# Shaping a minibinder against FliL

The target is the flagellar protein FliL from Celerinatantimonas.

Target sequence: MKWFKWMFLFGVLATTSIPASFAADDQQAQDSYAYYSLEPDIVTNYITAGKSLGYIRASIELRVYHESKLKEVEHNAPLLRDAIIEILGSMDSQQIKSLSGREKLKTQCLNAVNNLLFQETGDKDVVADLIFTKYLYQ

Starting sequence of the 81-residue minibinder: SEAYFRAAYRRIAALLQNGSPEAIEQAKEAVRELMRYIRENGLMLEPAARRVINKALNAAMEERGKMSEEDFEEIFELLMQ

Co-folded model of the target and the binder:
């Protein structure tokens, strides 16, 4: 079986095992929020416990405080994607696979995104939340 | 070295951005050359090698619409071996 097809099959199964409840936290704050999907999906390697490479595929949505900021997020999206790729690529196997490691990863990526947007635009706290809508690993 | 990896990535990314059939075939060959170099020198777990693989993987994701599905799958498999 080819690795691409295997990763795709594994991805489908892992998607069903990650509860949507982590992604559904936004329903109470819908009055002013807007959402930006970082496309395409991000793929990074990590070092497995067996000293070989594993891979993560992630789909990311940014919850933006106000719709008027979507253009700023869109304009800087390549910069934001690159930063997230670097952060995911720095994680070890235990951080990738644990629930606490995933929460720390989410916080780190959110902070990096807001820091970059502040550096580029002068606007603080543009993004309210960073949501993994897909988080698949092997 | 890091300089080698930076040059290899820039070439692969530029060929993928070009997207012509000839550029895509050249991108495949550049990826094969990069991965051969990494394997033959035992660099697969080195941070610089892992970083260049990640950058190339995501460049292919970004330019996926410029190539056939078969070409994309081949490039992806080459980078993930």
């Amino acid at each position: 079986m080819k690795w691409f097809k295997w990763m795709f099959l594994f991805g489908v199964l892992a998607t069903t095992s990650i509860p949507a409840s982590f992604a559904a936290d936004d329903q109470q704050a819908q009055d002013s929020y807007a959402y930006y999907s970082l496309e395409p999906d991000i793929v990074t390697n990590y070092i497995t416990a067996g000293k070989s490479l594993g891979y993560i595929r992630a789909s990311i949505e940014l919850r933006v405080y106000h719709e008027s900021k979507l253009k700023e997020v869109e304009h800087n999206a390549p910069l934001l994607r690159d930063a997230i790729i670097e952060i995911l690529g720095s994680m070890d196997s235990q951080q990738i696979k644990s629930l606490s490691g995933r929460e720390k990863l989410k916080t780190q990526c959110l902070n990096a995104v807001n820091n970059l947007l502040f550096q580029e635009t002068g606007d603080k706290d543009v993004v309210a939340d960073l949501i993994f809508t897909k988080y698949l690993y092997q | 070295s890091e300089a080698y990896f930076r040059a290899a990535y820039r070439r692969i990314a530029a060929l993928l951005q070009n997207g012509s059939p000839e550029a895509i075939e050249q991108a495949k060959e550049a990826v094969r050359e990069l991965m051969r170099y990494i394997r033959e020198n035992g660099l697969m777990l080195e941070p610089a090698a892992r970083r260049v693989i990640n950058k190339a993987l995501n460049a292919a994701m970004e330019e996926r619409g410029k190539m056939s599905e078969e070409d994309f799958e081949e490039i992806f498999e080459l980078l993930m071996q």

Every structure here, and every verdict on whether a swap strengthens, weakens or preserves binding, is computed rather than measured.

## The end of helix 3

The first trial is E62L. The binder's E62, on helix 3, rests against the target's P40 and R81 and forms a salt bridge with R81, though it also lies near the target's negatively charged D82. Is the variant predicted to bind more tightly than the starting design?

No, far less tightly. The binder can no longer be placed reliably on the target, so there are no new contacts to read. The salt bridge is probably worth much more than any relief from repulsion. The starting sequence remains the working design, the one on which the next swap is made.

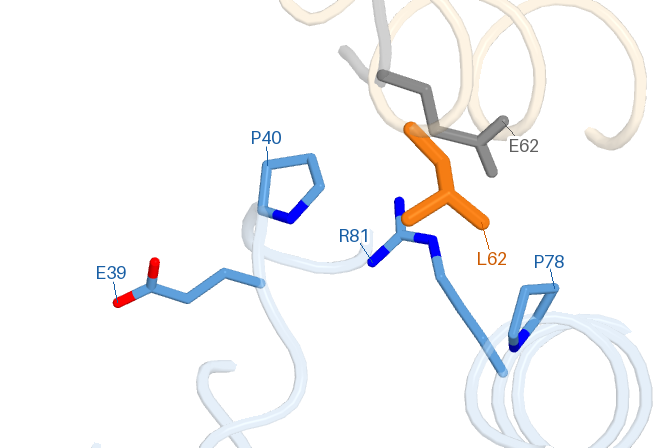
E62L, with the old side chain in gray, the new one in orange, and the target's E39, P40, P78 and R81 in blue. Only one of the repeated predictions is pictured each time, with dashes for its possible hydrogen bonds; the text goes by what most predictions agree on, which may be fewer bonds.

The binder's R64 sits close to another positive charge, the target's R57. What is the computed verdict on R64I: tighter, looser or the same?

Much looser. Isoleucine finds no lasting contact with the target. Removing a like charge might seem helpful, and the contacts do not explain the decline. R64 stays.

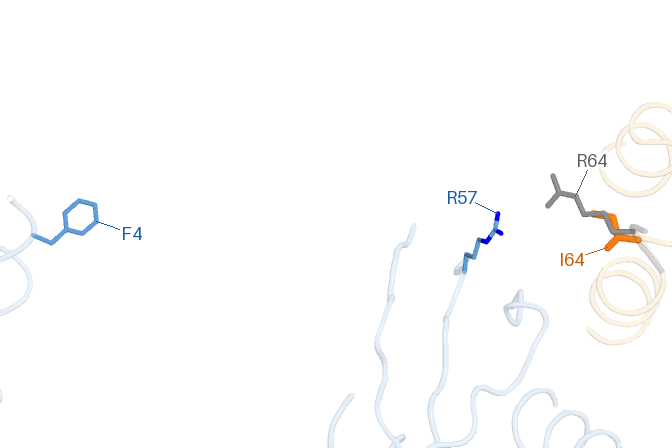
R64I, shown with the target's F4 and R57.

The binder's M61 lies against the target's P40 and D41. If we introduce M61Q, should we expect the binder to improve?

No, expect a decline. Glutamine still meets P40 and hydrogen bonds to the backbone of D41, while the binder's E73 loses contact with the target's F4. This spot seems to suit a nonpolar side chain better than an amide of similar length, so methionine remains.

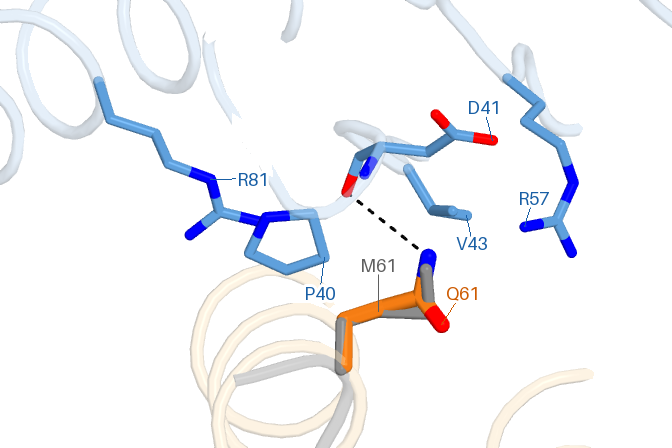
M61Q among the target's P40, D41, V43, R57 and R81.

## Helix 4 and the target's strands

On helix 4, the binder's L79 only grazes the target's Y55. Does L79V make for a better or a worse predicted binder?

A better one, and L79V enters the working design. Valine also just grazes Y55, but the binder's M61 now reaches the target's V43. A smaller side chain may let the helices settle differently, although the contacts at position 79 itself offer no explanation.

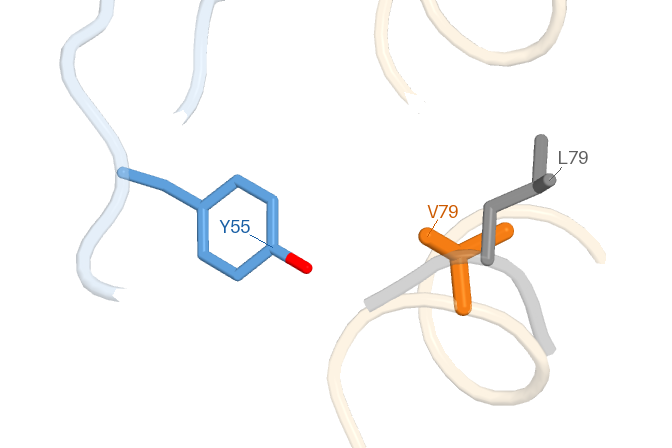
L79V beside the target's Y55.

The binder's R50, on helix 3, lies along the target's N45, I47 and L53. It hydrogen bonds with the side chain and backbone of N45 and with the backbone of the target's G89. Can R50I out-bind the working design in the prediction?

No, it falls far short and is dropped. No trustworthy bound arrangement emerges. Arginine offers a long stalk for packing and a tip that donates hydrogen bonds, and the short, branched isoleucine presumably cannot cover both jobs.

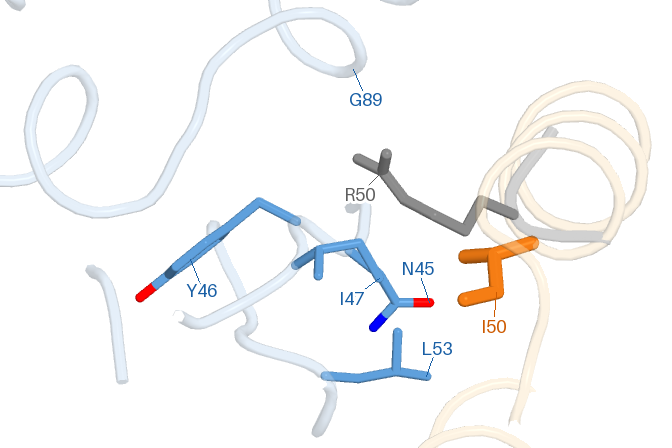
R50I with the target's N45, Y46, I47, L53 and G89.

In the loop before helix 3, the binder's L45 nestles against the target's I47, K51, S52 and L53. Does L45Q tend to improve or spoil modelled binding?

It spoils it badly, so leucine stays. Glutamine keeps I47 and K51 and hydrogen bonds to the target's backbone at G50 and K51, but gives up S52 and L53. The salt bridge from the binder's R51 to the target's E86 also disappears. The new polar bonds apparently cannot repay the lost hydrophobic fit and charge pairing.

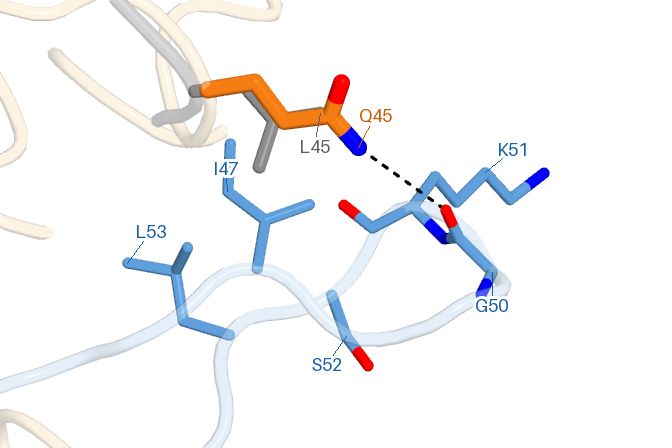
L45Q against the target's I47, G50, K51, S52 and L53.

## Around the target's V43 and Y55

In the working design, the binder's M61 touches the target's P40, D41 and V43. Is the M61A variant predicted to hold the target more tightly?

No, much less tightly, and the swap is discarded. Alanine reaches only P40, and a new backbone hydrogen bond from the binder's V79 to the target's Y55 does not rescue it. Together with M61Q, this suggests that the position needs both reach and nonpolar character.

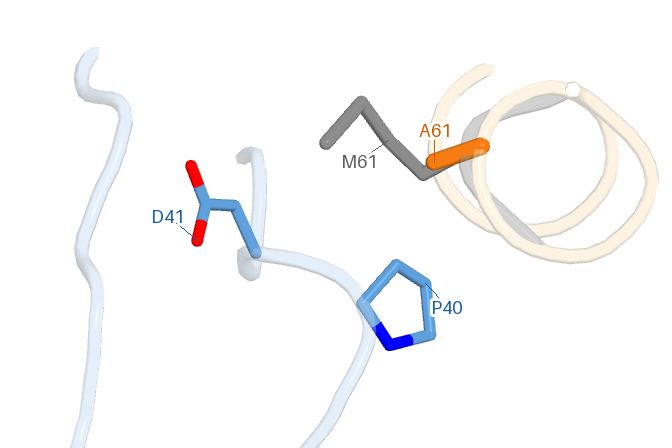
M61A near the target's P40 and D41, with the old binder laid onto the new pose.

The binder's F76, on helix 4, leans on the target's V43. Does F76M come out tighter, looser or the same in the calculation?

Tighter, and F76M joins L79V in the working design. Methionine makes only glancing contact with V43, and the binder's R50 loses its hydrogen bond to the backbone of the target's N45, so the contacts do not account for the gain. Perhaps a flexible chain fits here more easily than a rigid ring.

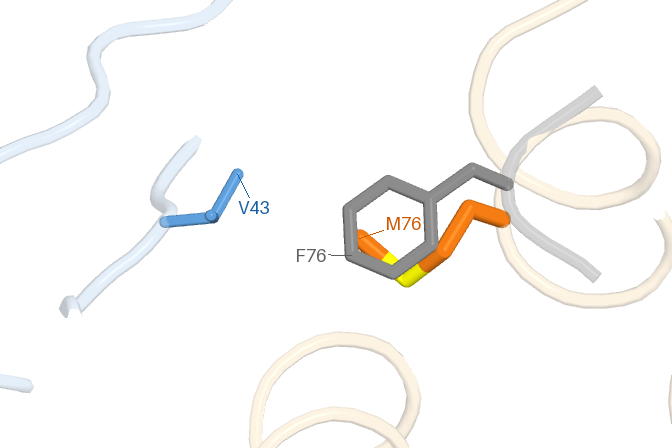
F76M next to the target's V43.

The binder's L57, in the middle of helix 3, presses against the target's Y55. Should we expect an improvement from L57N?

No, expect a steep decline. Asparagine touches the target's V43 instead of Y55, and the design suffers even though the binder's R50 regains its bond to the target's N45 backbone. A small polar amide is probably a poor substitute for leucine beside an aromatic ring. L57 is kept.

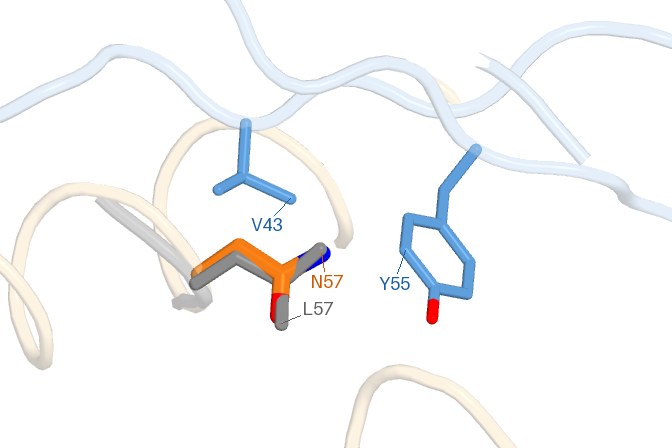
L57N with the target's V43 and Y55.

The binder's M80 meets the same target residue, Y55, from helix 4. Is the binder predicted to be better or worse with M80Y?

Far worse, so M80 stays. Tyrosine touches the target's L53 as well as Y55, the binder's N54 gains a hydrogen bond to the target's T44, and the binder's N58 settles against the target's V43. However, the binder's L57 loses Y55. The bulky ring may displace it, sacrificing the same contact that L57N does.

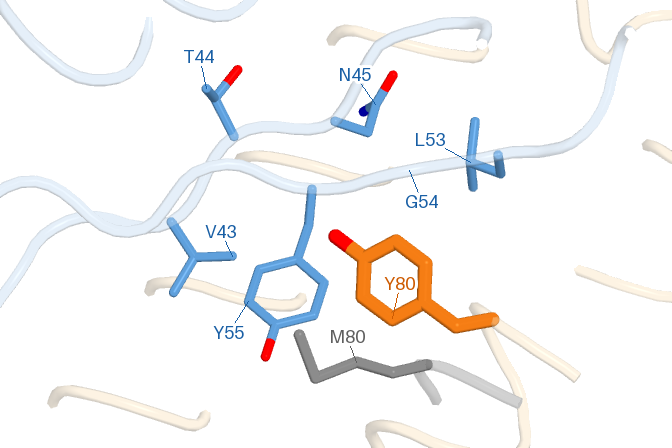
M80Y among the target's V43, T44, N45, L53, G54 and Y55.

The binder's V79 makes only faint contact with the target's Y55, and V79L restores the starting residue there. Can this variant beat the working design in computed binding?

Yes, it can. Leucine is carried forward, leaving F76M as the working design's only difference from the start. Its contact with Y55 is just as faint, so the interface does not explain the gain. Since valine wins alongside the binder's F76 and leucine wins alongside M76, these neighbors on helix 4 may influence each other's fit.

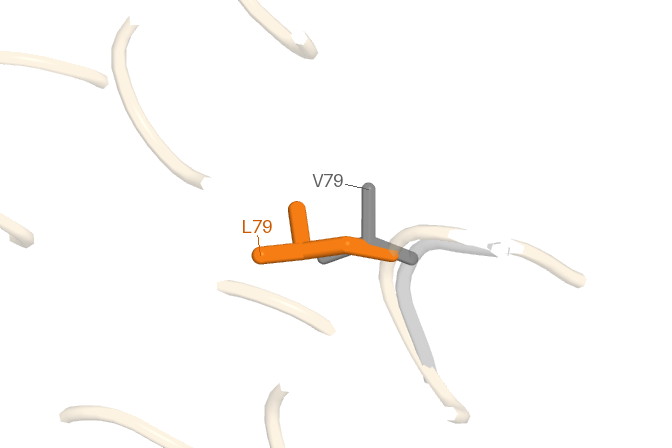
V79L, with the old binder laid onto the new pose and no target residue near enough to draw.

## The target's N45 and the binder's flanks

The binder's N54 sits against the target's T44 and hydrogen bonds to both the backbone and the side chain of the target's N45. Is N54S expected to help or harm binding?

It is expected to harm it greatly, and is set aside. Serine hydrogen bonds to T44 but lets go of N45, although the binder's R50 recovers its bond to that residue's backbone. Asparagine's amide can donate and accept through separate atoms, a geometry that a short hydroxyl probably cannot reproduce.

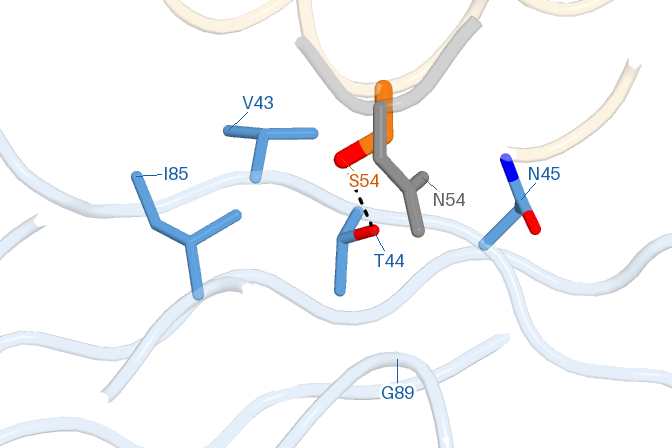
N54S with the target's V43, T44, N45, I85 and G89.

The binder's E77, on helix 4, has no consistent partner on the target in the working design. Does E77D give tighter predicted binding?

No, it is about as tight as before, and the working design keeps E77. Aspartate finds no partner either. Shortening an unengaged side chain while preserving its charge seems to matter little here.

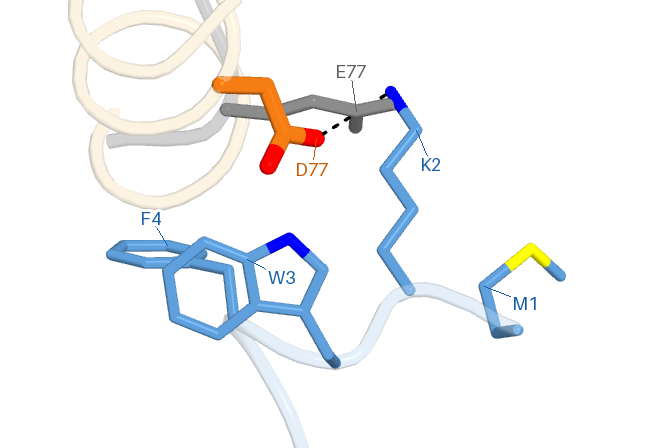
E77D, shown with the target's M1, K2, W3 and F4.

The binder's I53, on helix 3, just brushes the target's N45 and L53. What is the modelled verdict on I53L: tighter, looser or the same?

About the same, so isoleucine remains. Leucine brushes the same residues, and the binder's N58 picks up a contact with the target's I42 to no clear benefit. Either nonpolar shape appears to suit this marginal position.

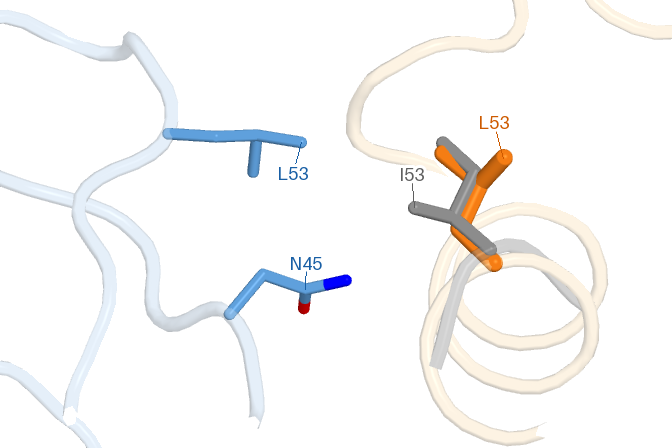
The binder's I53L swap beside the target's N45 and L53.

M80L returns to the binder's methionine that rests on the target's Y55. Should we expect this swap to improve binding?

No, expect a decline, and M80 again stays. Leucine still touches Y55, so the contacts alone do not show why. With both leucine and tyrosine faring worse, methionine's slender, flexible chain may be what fits beside this ring.

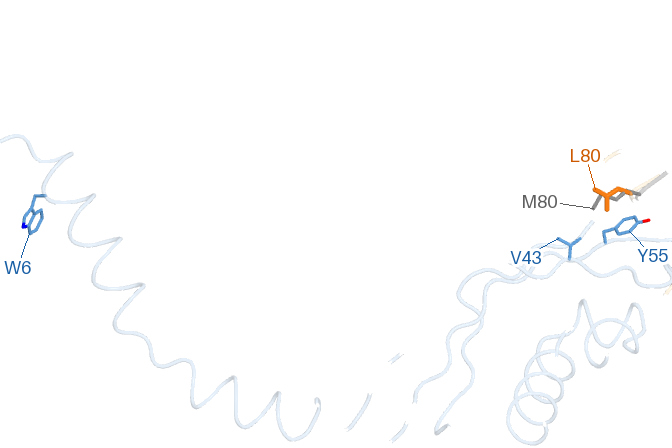
M80L with the target's W6, V43 and Y55.

Over on helix 2, the binder's Q26 makes no regular contact with the target. Does Q26R yield a better or a worse binder in the prediction?

Neither; it stays comparable, and the swap is not carried forward. Arginine does not engage the target either, so the added charge is probably too remote to matter.

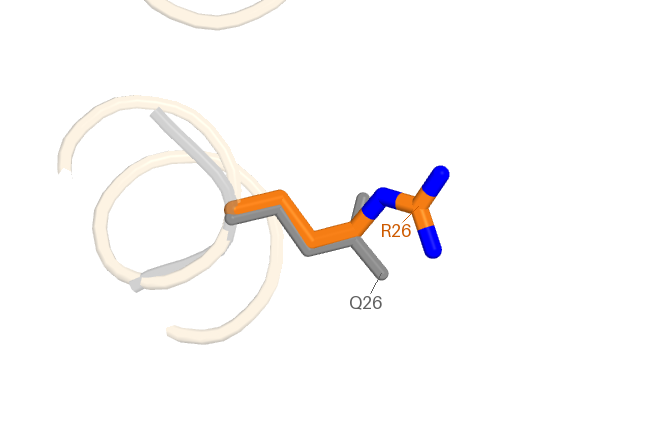
Q26R, with no target residue close enough to appear.

N54Y puts an aromatic ring where the binder's asparagine touches the target's T44 and hydrogen bonds with the target's N45. Is this variant predicted to out-bind the working design?

No, it falls well short, with no dependable placement on the target, and N54 is retained. Tyrosine probably crowds the site as well as removing the amide. Large losses with both a smaller and a larger residue point to a specific need for asparagine's size and bonding pattern.

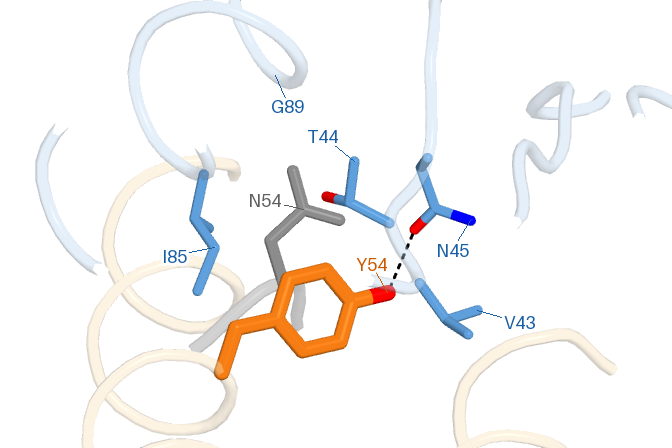
N54Y among the target's V43, T44, N45, I85 and G89.

The binder's E46 follows M44 and L45 in the loop and has no stable contact with the target. Does E46D tend to improve or spoil computed binding?

It spoils it severely, so E46 stays. Aspartate makes no stable contact either, but the binder's M44 loses its hold on the target's L53. The shorter side chain may alter the loop's shape, which would explain why a swap tolerated at position 77 is costly here.

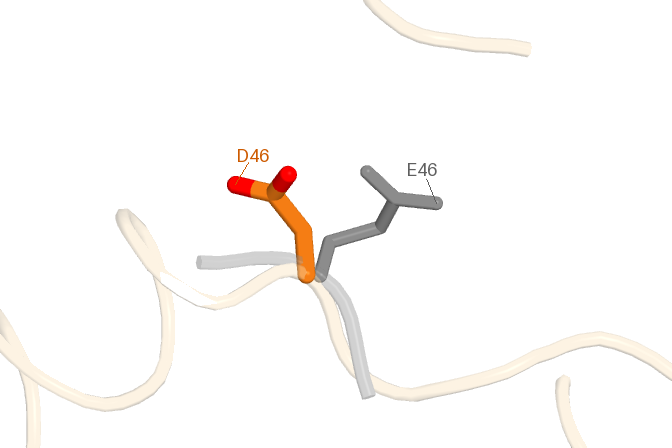
E46D, with no target residue within drawing range.

## What FliL wants from a binder

The best design overall differs from the start by F76M alone, and it is predicted to bind far better than the starting design.

Its sequence: SEAYFRAAYRRIAALLQNGSPEAIEQAKEAVRELMRYIRENGLMLEPAARRVINKALNAAMEERGKMSEEDFEEIMELLMQ

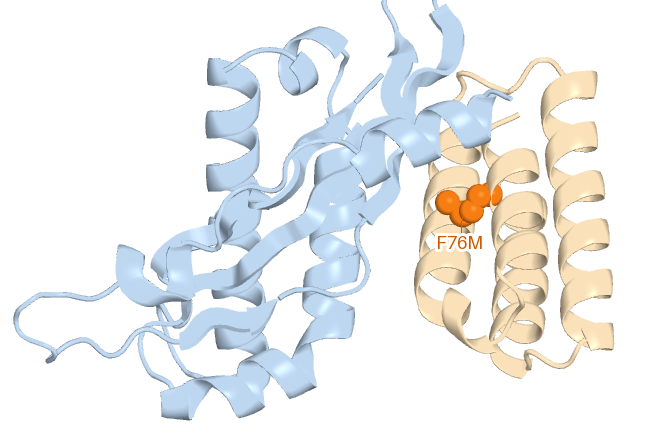
The whole final complex, with the target in pale blue, the binder in pale orange and the changed side chain, M76, as orange spheres.

The predictions favor a binder whose helix 3 brings well-matched polar side chains to the target. That means arginine at 50 for the target's N45 and G89, asparagine at 54 for the target's T44 and N45, and glutamate at 62 for the target's R81. The binder's R51 also pairs with the target's E86, and its N58 bonds to the target's V43 backbone, though neither is tested by a swap.

Around these, the predictions favor nonpolar side chains with enough reach: leucine at 45 against the target's I47 and L53, methionine at 61 across the target's P40, D41 and V43, and leucine at 57 with methionine at 80 against the target's Y55. Methionine is preferred to phenylalanine at binder position 76, and with it in place, leucine is preferred to valine at 79. Binder positions 26, 53 and 77 tolerate the swaps tried without benefiting from them.

The predictions argue against trading those nonpolar contacts for amides, even when new hydrogen bonds appear, and against shrinking the binder's N54 or M61 or putting tyrosine at 54 or 80. They also favor leaving the binder's E46 and R64 alone: a residue with no obviously helpful contact is not necessarily free to change.